The target was a cardiolipin synthase N-terminal domain-containing protein from Cytophagales.

Target sequence: MNLVMPPWAWLALLGLLPWLFTVWHIRSGEFPGRWERRRWFNTVTYLPIIGMWQYWTSGVHRRNLSH

Starting minibinder sequence: NEKERERLGKRIQIIFLKIYRELLKKIAEKILKIIEKIYYIAKERGGPPGVIKAIEMLESLVMALIFWTDIQLEIAIYILEND

All structures and outcomes described here were predicted by computation, and none was measured in an experiment.

## Variant 1: E2Q + Q13L + L73F

In the starting binder, E2 formed a salt bridge with target R34, and Q13 hydrogen-bonded to and packed against target R38 and N42. L73, in the second helix, only grazed target T45.

The result was a large predicted loss, and the starting design remained the running best. The binder could not be placed with confidence, so no new contacts could be read. Glutamine lacks the charge for a salt bridge and a leucine side chain cannot hydrogen-bond, but neither change could be separated from the added bulk of F73.

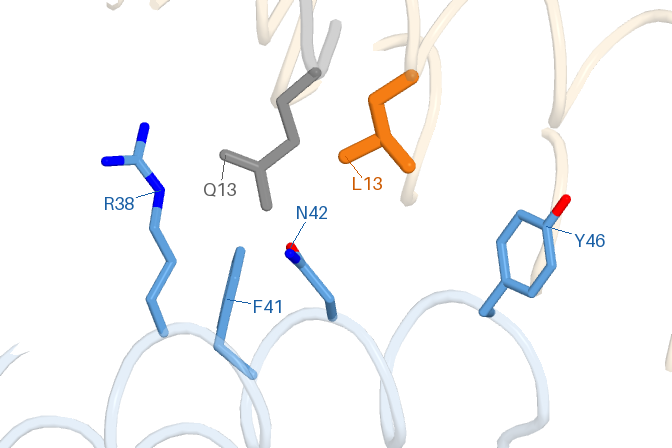
The Q13L swap near target R38, F41, N42 and Y46, with the old side chain in gray, the new one in orange and target residues in blue. Only one of the repeated predictions is pictured each time, with dashes for its possible hydrogen bonds; the text follows the consensus of the predictions, so the two can differ.

## Variant 2: Q13E + Y20F + V51T

Binder Q13, the partner of target R38 and N42, became an acid. Y20, which lay against target Y46 and hydrogen-bonded to its backbone, lost its hydroxyl. V51 had no lasting contact with the target.

This variant ranked lower and was set aside. Its binding pose was again uncertain. Glutamate keeps the shape of glutamine but gives up its hydrogen-bond donor, which may have mattered, although the other swaps could also have contributed.

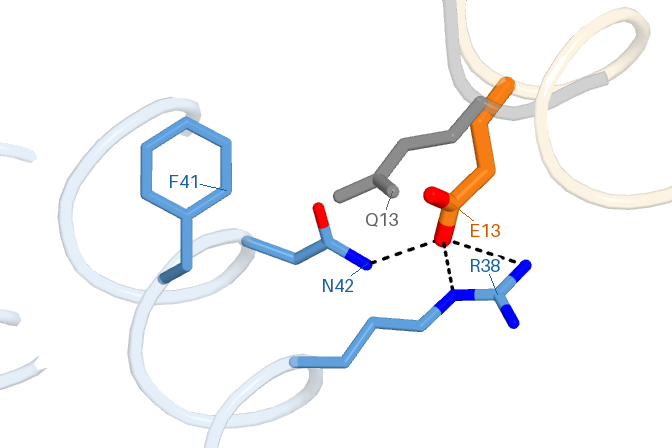
The Q13E swap with target R38, F41 and N42.

## Variant 3: F16S + L17Y + I71K

In the binder's first helix, F16 brushed target Y46 and L17 packed against it. In the second, I71 rested on target L16.

The ranking hardly moved, and the starting design was retained. Y17 hydrogen-bonded to target N42 and packed on T45 and Y46, while S16 stayed marginal. K71 still lay on target L16, as the long hydrocarbon stem of lysine allows. Elsewhere the binder lost packing against target A9, F41 and N42, which may have offset the new contacts.

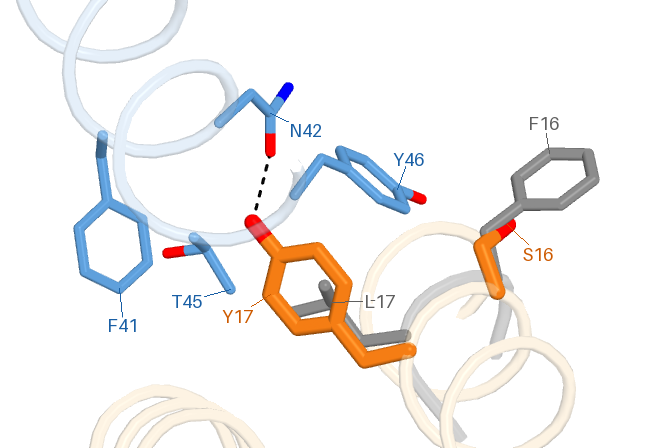
The L17Y and F16S swaps with target F41, N42, T45 and Y46.

## Variant 4: Q13E + Q72F + D83Q

Binder Q13 engaged target R38 and N42, and Q72 sat against target L16, W19 and P48. The terminal D83 formed a salt bridge with target R27.

In silico, the variant underperformed by a wide margin and was dropped. No reliable pose emerged. Three polar interface residues had changed together, so the cause could have been the missing donor at 13, the rigid ring at 72, the missing charge at 83 or some combination.

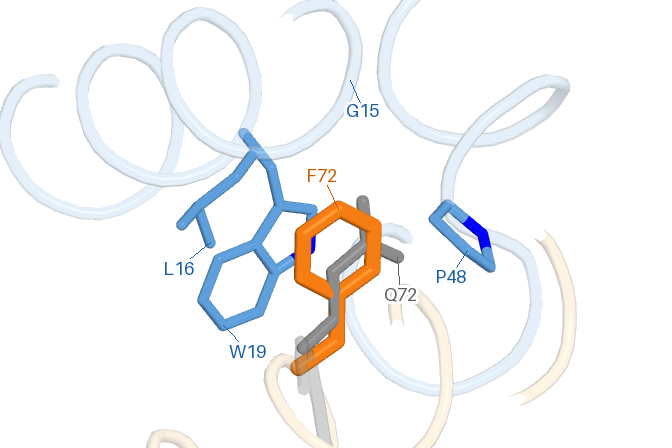
The Q72F swap with target G15, L16, W19 and P48.

## Variant 5: K10V + A64L + I71V

Binder K10 lay at the fringe of target R38, A64 packed on target W8, and I71 packed on target L16.

There was no clear predicted change, so the swaps were not kept. L64 reached target A12 as well as W8, V71 held on to L16, and V10 remained peripheral. Binder W68 and Q72 gained hydrogen bonds to the target backbone at A12 and T45, but M63 and F67 lost their packing on target W8, and F67 also left A9. Contacts seemed to have been traded without net benefit.

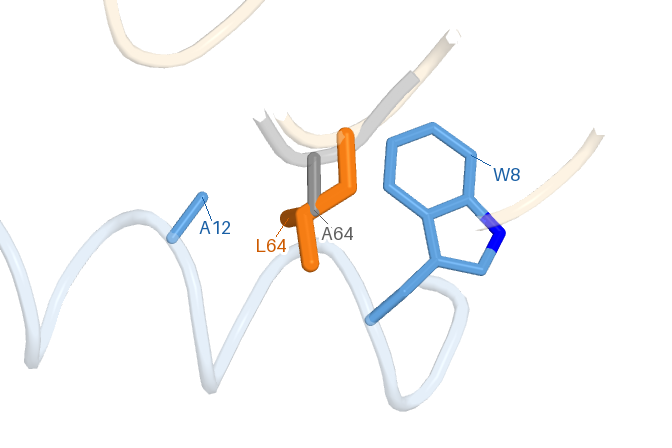
The A64L swap with target W8 and A12.

## Variant 6: E2P + K10R + Q72R

Binder E2 supplied the salt bridge to target R34, K10 skimmed target R38, and Q72 packed against target L16, W19 and P48.

The combination gave a predicted gain and became the running best. R72 kept the packing of the glutamine and added a hydrogen bond to the backbone of target T45. P2 made no persistent contact, and R10 stayed marginal. Binder L17 gained a backbone hydrogen bond to target Y46, while W68 lost target I49 and M52, and A76 lost T45.

Arginine plausibly suited position 72 because its flexible stem can lie along nonpolar residues while its tip donates hydrogen bonds. The gain nevertheless belonged to the three swaps together.

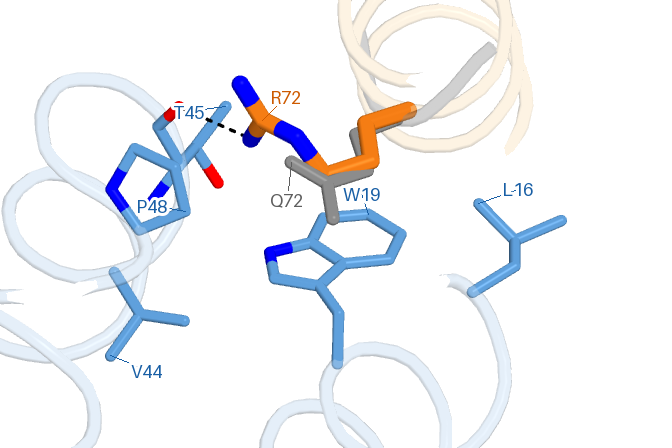
The Q72R swap with target L16, W19, V44, T45 and P48.

## Variant 7: R5E

This swap reversed the charge of binder R5, a first-helix residue that had no stable contact with the target.

The variant ranked far higher and took over as the running best. E5 formed a salt bridge with target R34, which had lost its acidic partner with E2P. Because this was the only swap, the gain could be assigned to it. The likely reason was electrostatic: a positive charge near the target's arginine-rich stretch had been replaced by a complementary negative one.

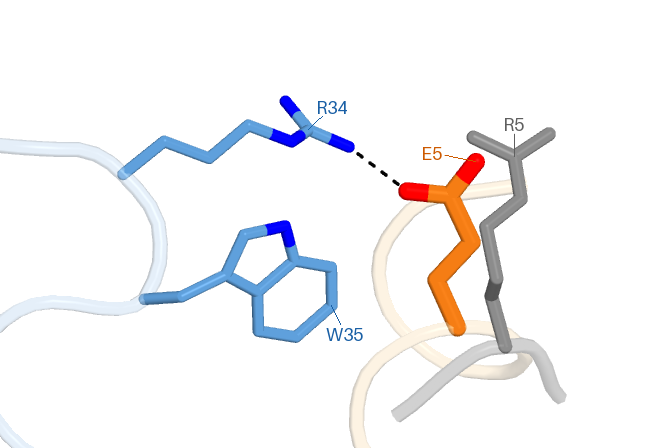
The R5E swap with target R34 and W35.

## Variant 8: S60G + F67L + W68N

These residues faced the target's N-terminal helix from the binder's second helix. S60 packed on target W8, and F67 on W8, A9 and A12. W68 covered target A12, G15, L16 and P48 and hydrogen-bonded to the backbone of G15.

The variant outperformed the running best in silico, and all three swaps were carried forward. G60 only grazed target W8, and L67 packed on A12 alone. N68 packed on target A12 and L16 and hydrogen-bonded to the backbone of A12. Binder Q13 picked up packing on target N42, while L17 lost it on T45.

The smaller side chains touched less of the target, so contact extent did not explain the gain. They may have let the helices settle together more easily, but no swap was tested alone.

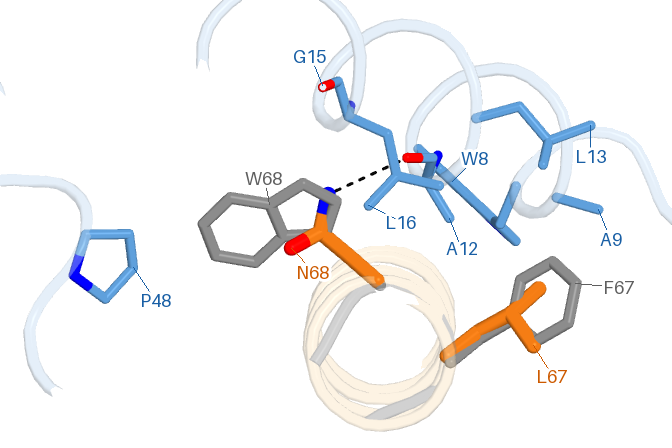
The W68N and F67L swaps with target W8, A9, A12, L13, G15, L16 and P48.

## Variant 9: Q13E + L17F + E44K

Binder Q13 hydrogen-bonded to target R38 and N42. L17 packed on target Y46 and made a backbone hydrogen bond to it, while E44 was not engaged with the target.

A predicted loss followed, leaving variant 8 as the running best. E13 formed a salt bridge with target R38 and kept a hydrogen bond to N42, though it no longer packed there. F17 spread across target F41, N42, T45 and Y46 but lost the backbone hydrogen bond, and binder I79 reached F41.

These plausible contacts did not account for the loss. Every variant that replaced Q13 had ranked lower, which suggested a preference for its neutral amide, although it was never changed alone.

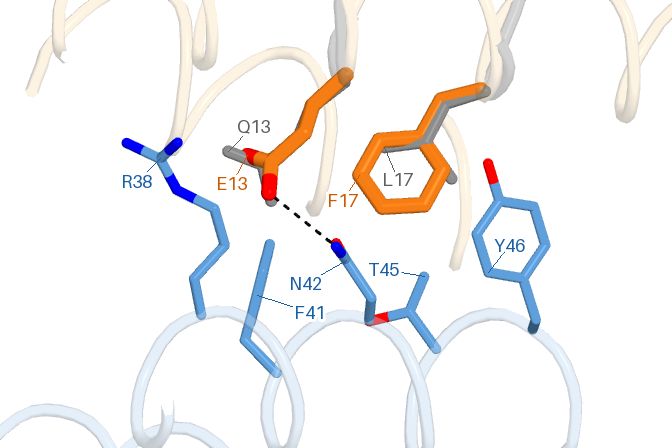
The Q13E and L17F swaps with target R38, F41, N42, T45 and Y46.

## Variant 10: F16G

The swap removed the side chain of binder F16, which made only glancing contact with target Y46.

The variant ranked level with the running best and was not adopted. G16 made a backbone hydrogen bond to target Y46. Together with the neutral outcome of the variant containing F16S, this suggested that the ring contributed little to predicted binding.

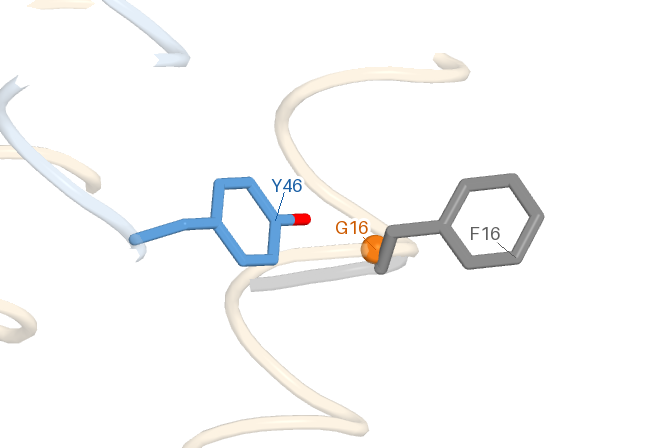
The F16G swap with target Y46.

## Variant 11: L17Y + I75S + D83Y

Binder L17 held target Y46 through packing and a backbone hydrogen bond. I75 lay against target W19 and L20, and D83 paired with target R27.

The variant ranked much lower and was discarded. Y17 hydrogen-bonded to target N42 and packed on T45 and Y46, without the backbone bond. S75 kept target W19 but lost L20, and Y83 lay against R27 with no salt bridge.

L17Y had been tolerated in variant 3, so the lost hydrophobic bulk at 75 and the lost charge at 83 were the likelier causes. That inference was tentative, because the rest of the binder had since changed.

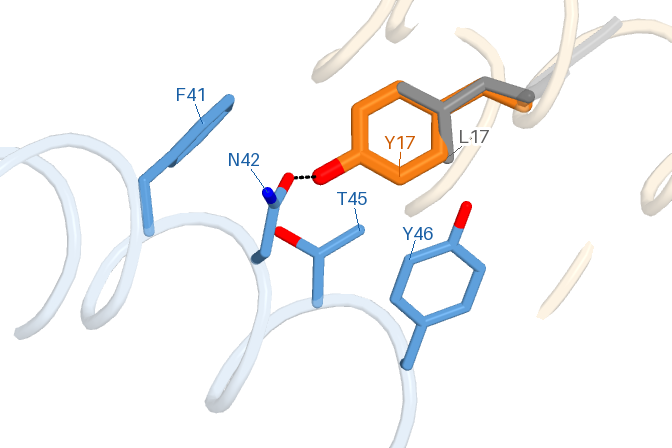
The L17Y swap with target F41, N42, T45 and Y46, shown with the old binder laid onto the new pose.

## Variant 12: R72Y

Binder R72 packed on target W19 and P48 and hydrogen-bonded to the backbone of target T45.

This single swap produced a large predicted loss, and R72 was retained. Y72 packed on target L16, W19 and P48, but its hydrogen bond went to the backbone of G15 instead of T45. Binder A76 regained contact with target T45. Both variants with a ring at 72 had fared much worse, whereas glutamine and arginine were accommodated, so the site probably favored a flexible polar side chain.

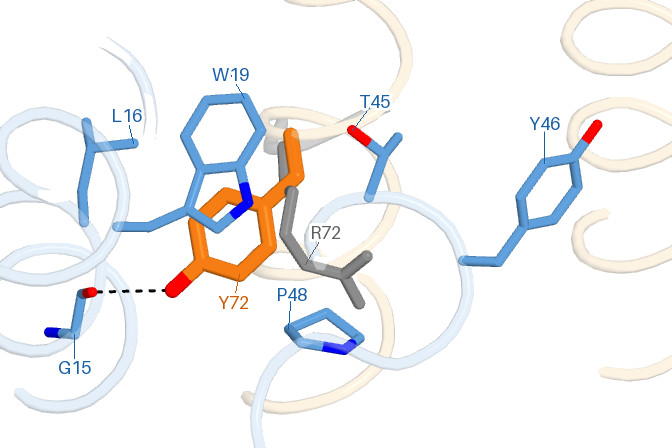
The R72Y swap with target G15, L16, W19, T45, Y46 and P48.

## Variant 13: I79L

Binder I79, near the end of the second helix, packed against target R27.

Its replacement made no appreciable difference in silico, and the isoleucine stayed. L79 lightly touched target V23, R27 and F41 without packing firmly on any. The exact branching of the side chain appeared to matter little here.

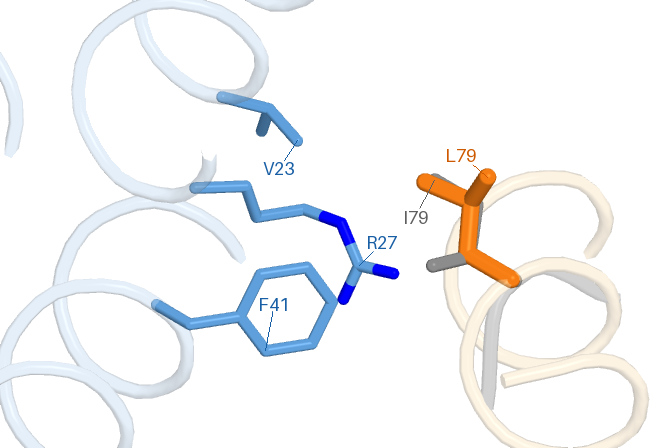
The I79L swap with target V23, R27 and F41.

## Variant 14: I71L

Binder I71 made a nonpolar contact with target L16.

The prediction was essentially unchanged, as was the running best. L71 packed on the same residue, just as lysine and valine had in earlier neutral variants. A short stretch of hydrocarbon seemed sufficient at this position.

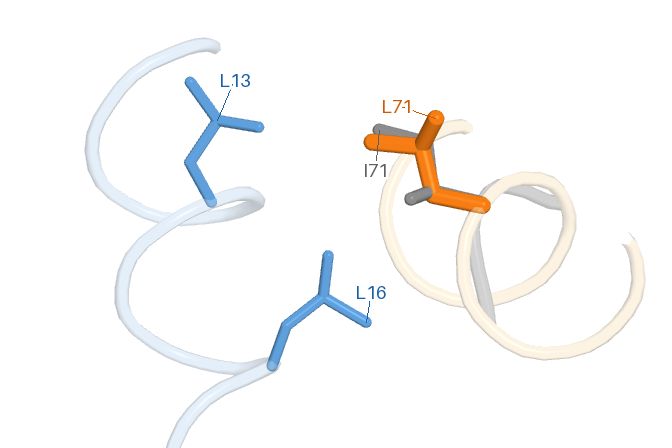
The I71L swap with target L13 and L16.

## Variant 15: G9V + Y20F + Y78I

Binder G9 sat at the edge of target R38. Y20 packed on target Y46 and hydrogen-bonded to its backbone, and Y78 made no regular contact with the target.

The variant ranked neither higher nor lower and was not taken forward. V9 packed on target W35 and R38, and binder E6 and I79 gained contact with W35 and F41, respectively. F20 kept its packing but lost the hydrogen bond, and I78 remained unengaged. Either the hydroxyl mattered little or the added packing compensated for it.

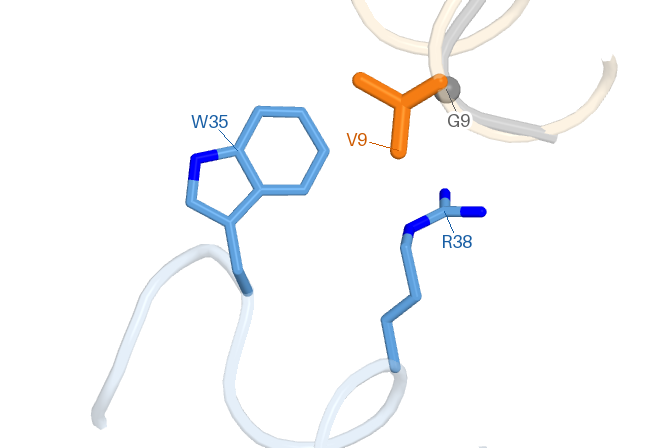
The G9V swap with target W35 and R38.

## Variant 16: Y20F + I71L + Y78I

Here the swaps at binder Y20, the partner of target Y46, and at the unengaged Y78 were combined with one at I71, which lay on target L16.

Once more there was no clear predicted gain or loss, and the running best stood. F20 and L71 preserved their packing, and I78 stayed out of contact. With G9V absent, this result suggested that the Y20 hydroxyl was dispensable in this background.

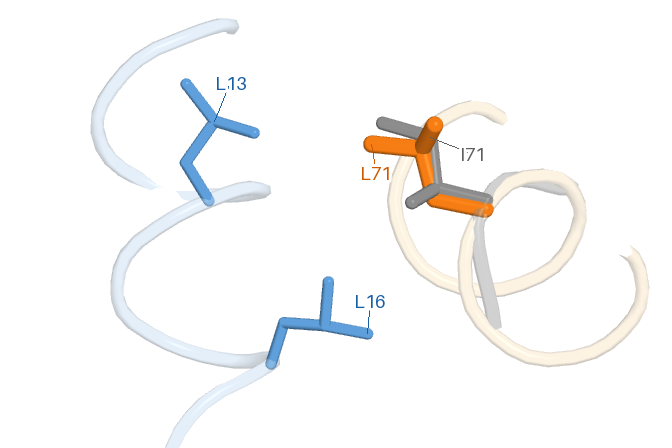
The I71L swap of this variant with target L13 and L16.

## The final design

The best design overall was variant 8, which carried E2P + R5E + K10R + S60G + F67L + W68N + Q72R. It ranked far higher than the starting binder, and its interface was predicted with confidence.

Final sequence: NPKEEERLGRRIQIIFLKIYRELLKKIAEKILKIIEKIYYIAKERGGPPGVIKAIEMLEGLVMALILNTDIRLEIAIYILEND

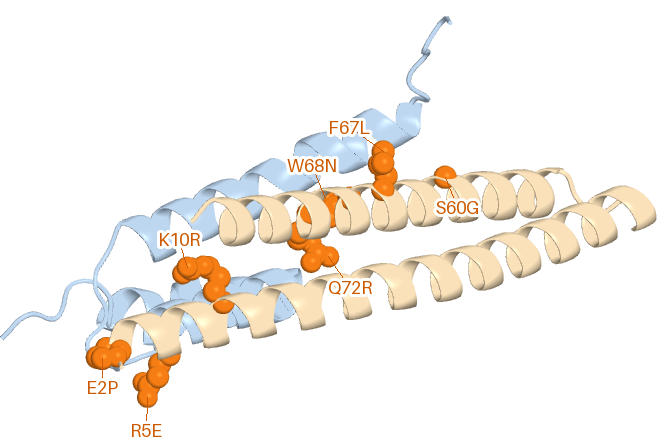
The final complex, with the target in pale blue, the binder in pale orange and the side chains that differ from the start as orange spheres.

## What the predictions favored

The predictions favored acidic binder residues opposite the target's arginines: E5 at R34, E6 at R38 and D83 at R27. The evidence was strongest for E5, the only swap to give a gain alone. The pattern did not extend to binder position 13, where designs with glutamine bridging target R38 and N42 ranked above those with glutamate or leucine.

Around target Y46, the preferred arrangement was binder L17 and a ring at 20, either tyrosine or phenylalanine. The second helix covered the target's nonpolar face, with A64 on W8, L67 on A12, I71 on L16, I75 on W19 and L20, A76 on W19 and F41, and L80 on F41. Within that face, polar binder residues reached the target backbone, N68 at A12 and R72 at T45. Large aromatics were unnecessary at 67 and 68, and positions 16, 71, 78 and 79 tolerated the swaps tried.

The clearest things to avoid were a ring at binder position 72 and a positive charge at 5. Replacing Q13, shrinking I75 and neutralizing D83 also accompanied predicted losses, though only in combination with other swaps. Extra packing alone did not reliably raise a design's rank.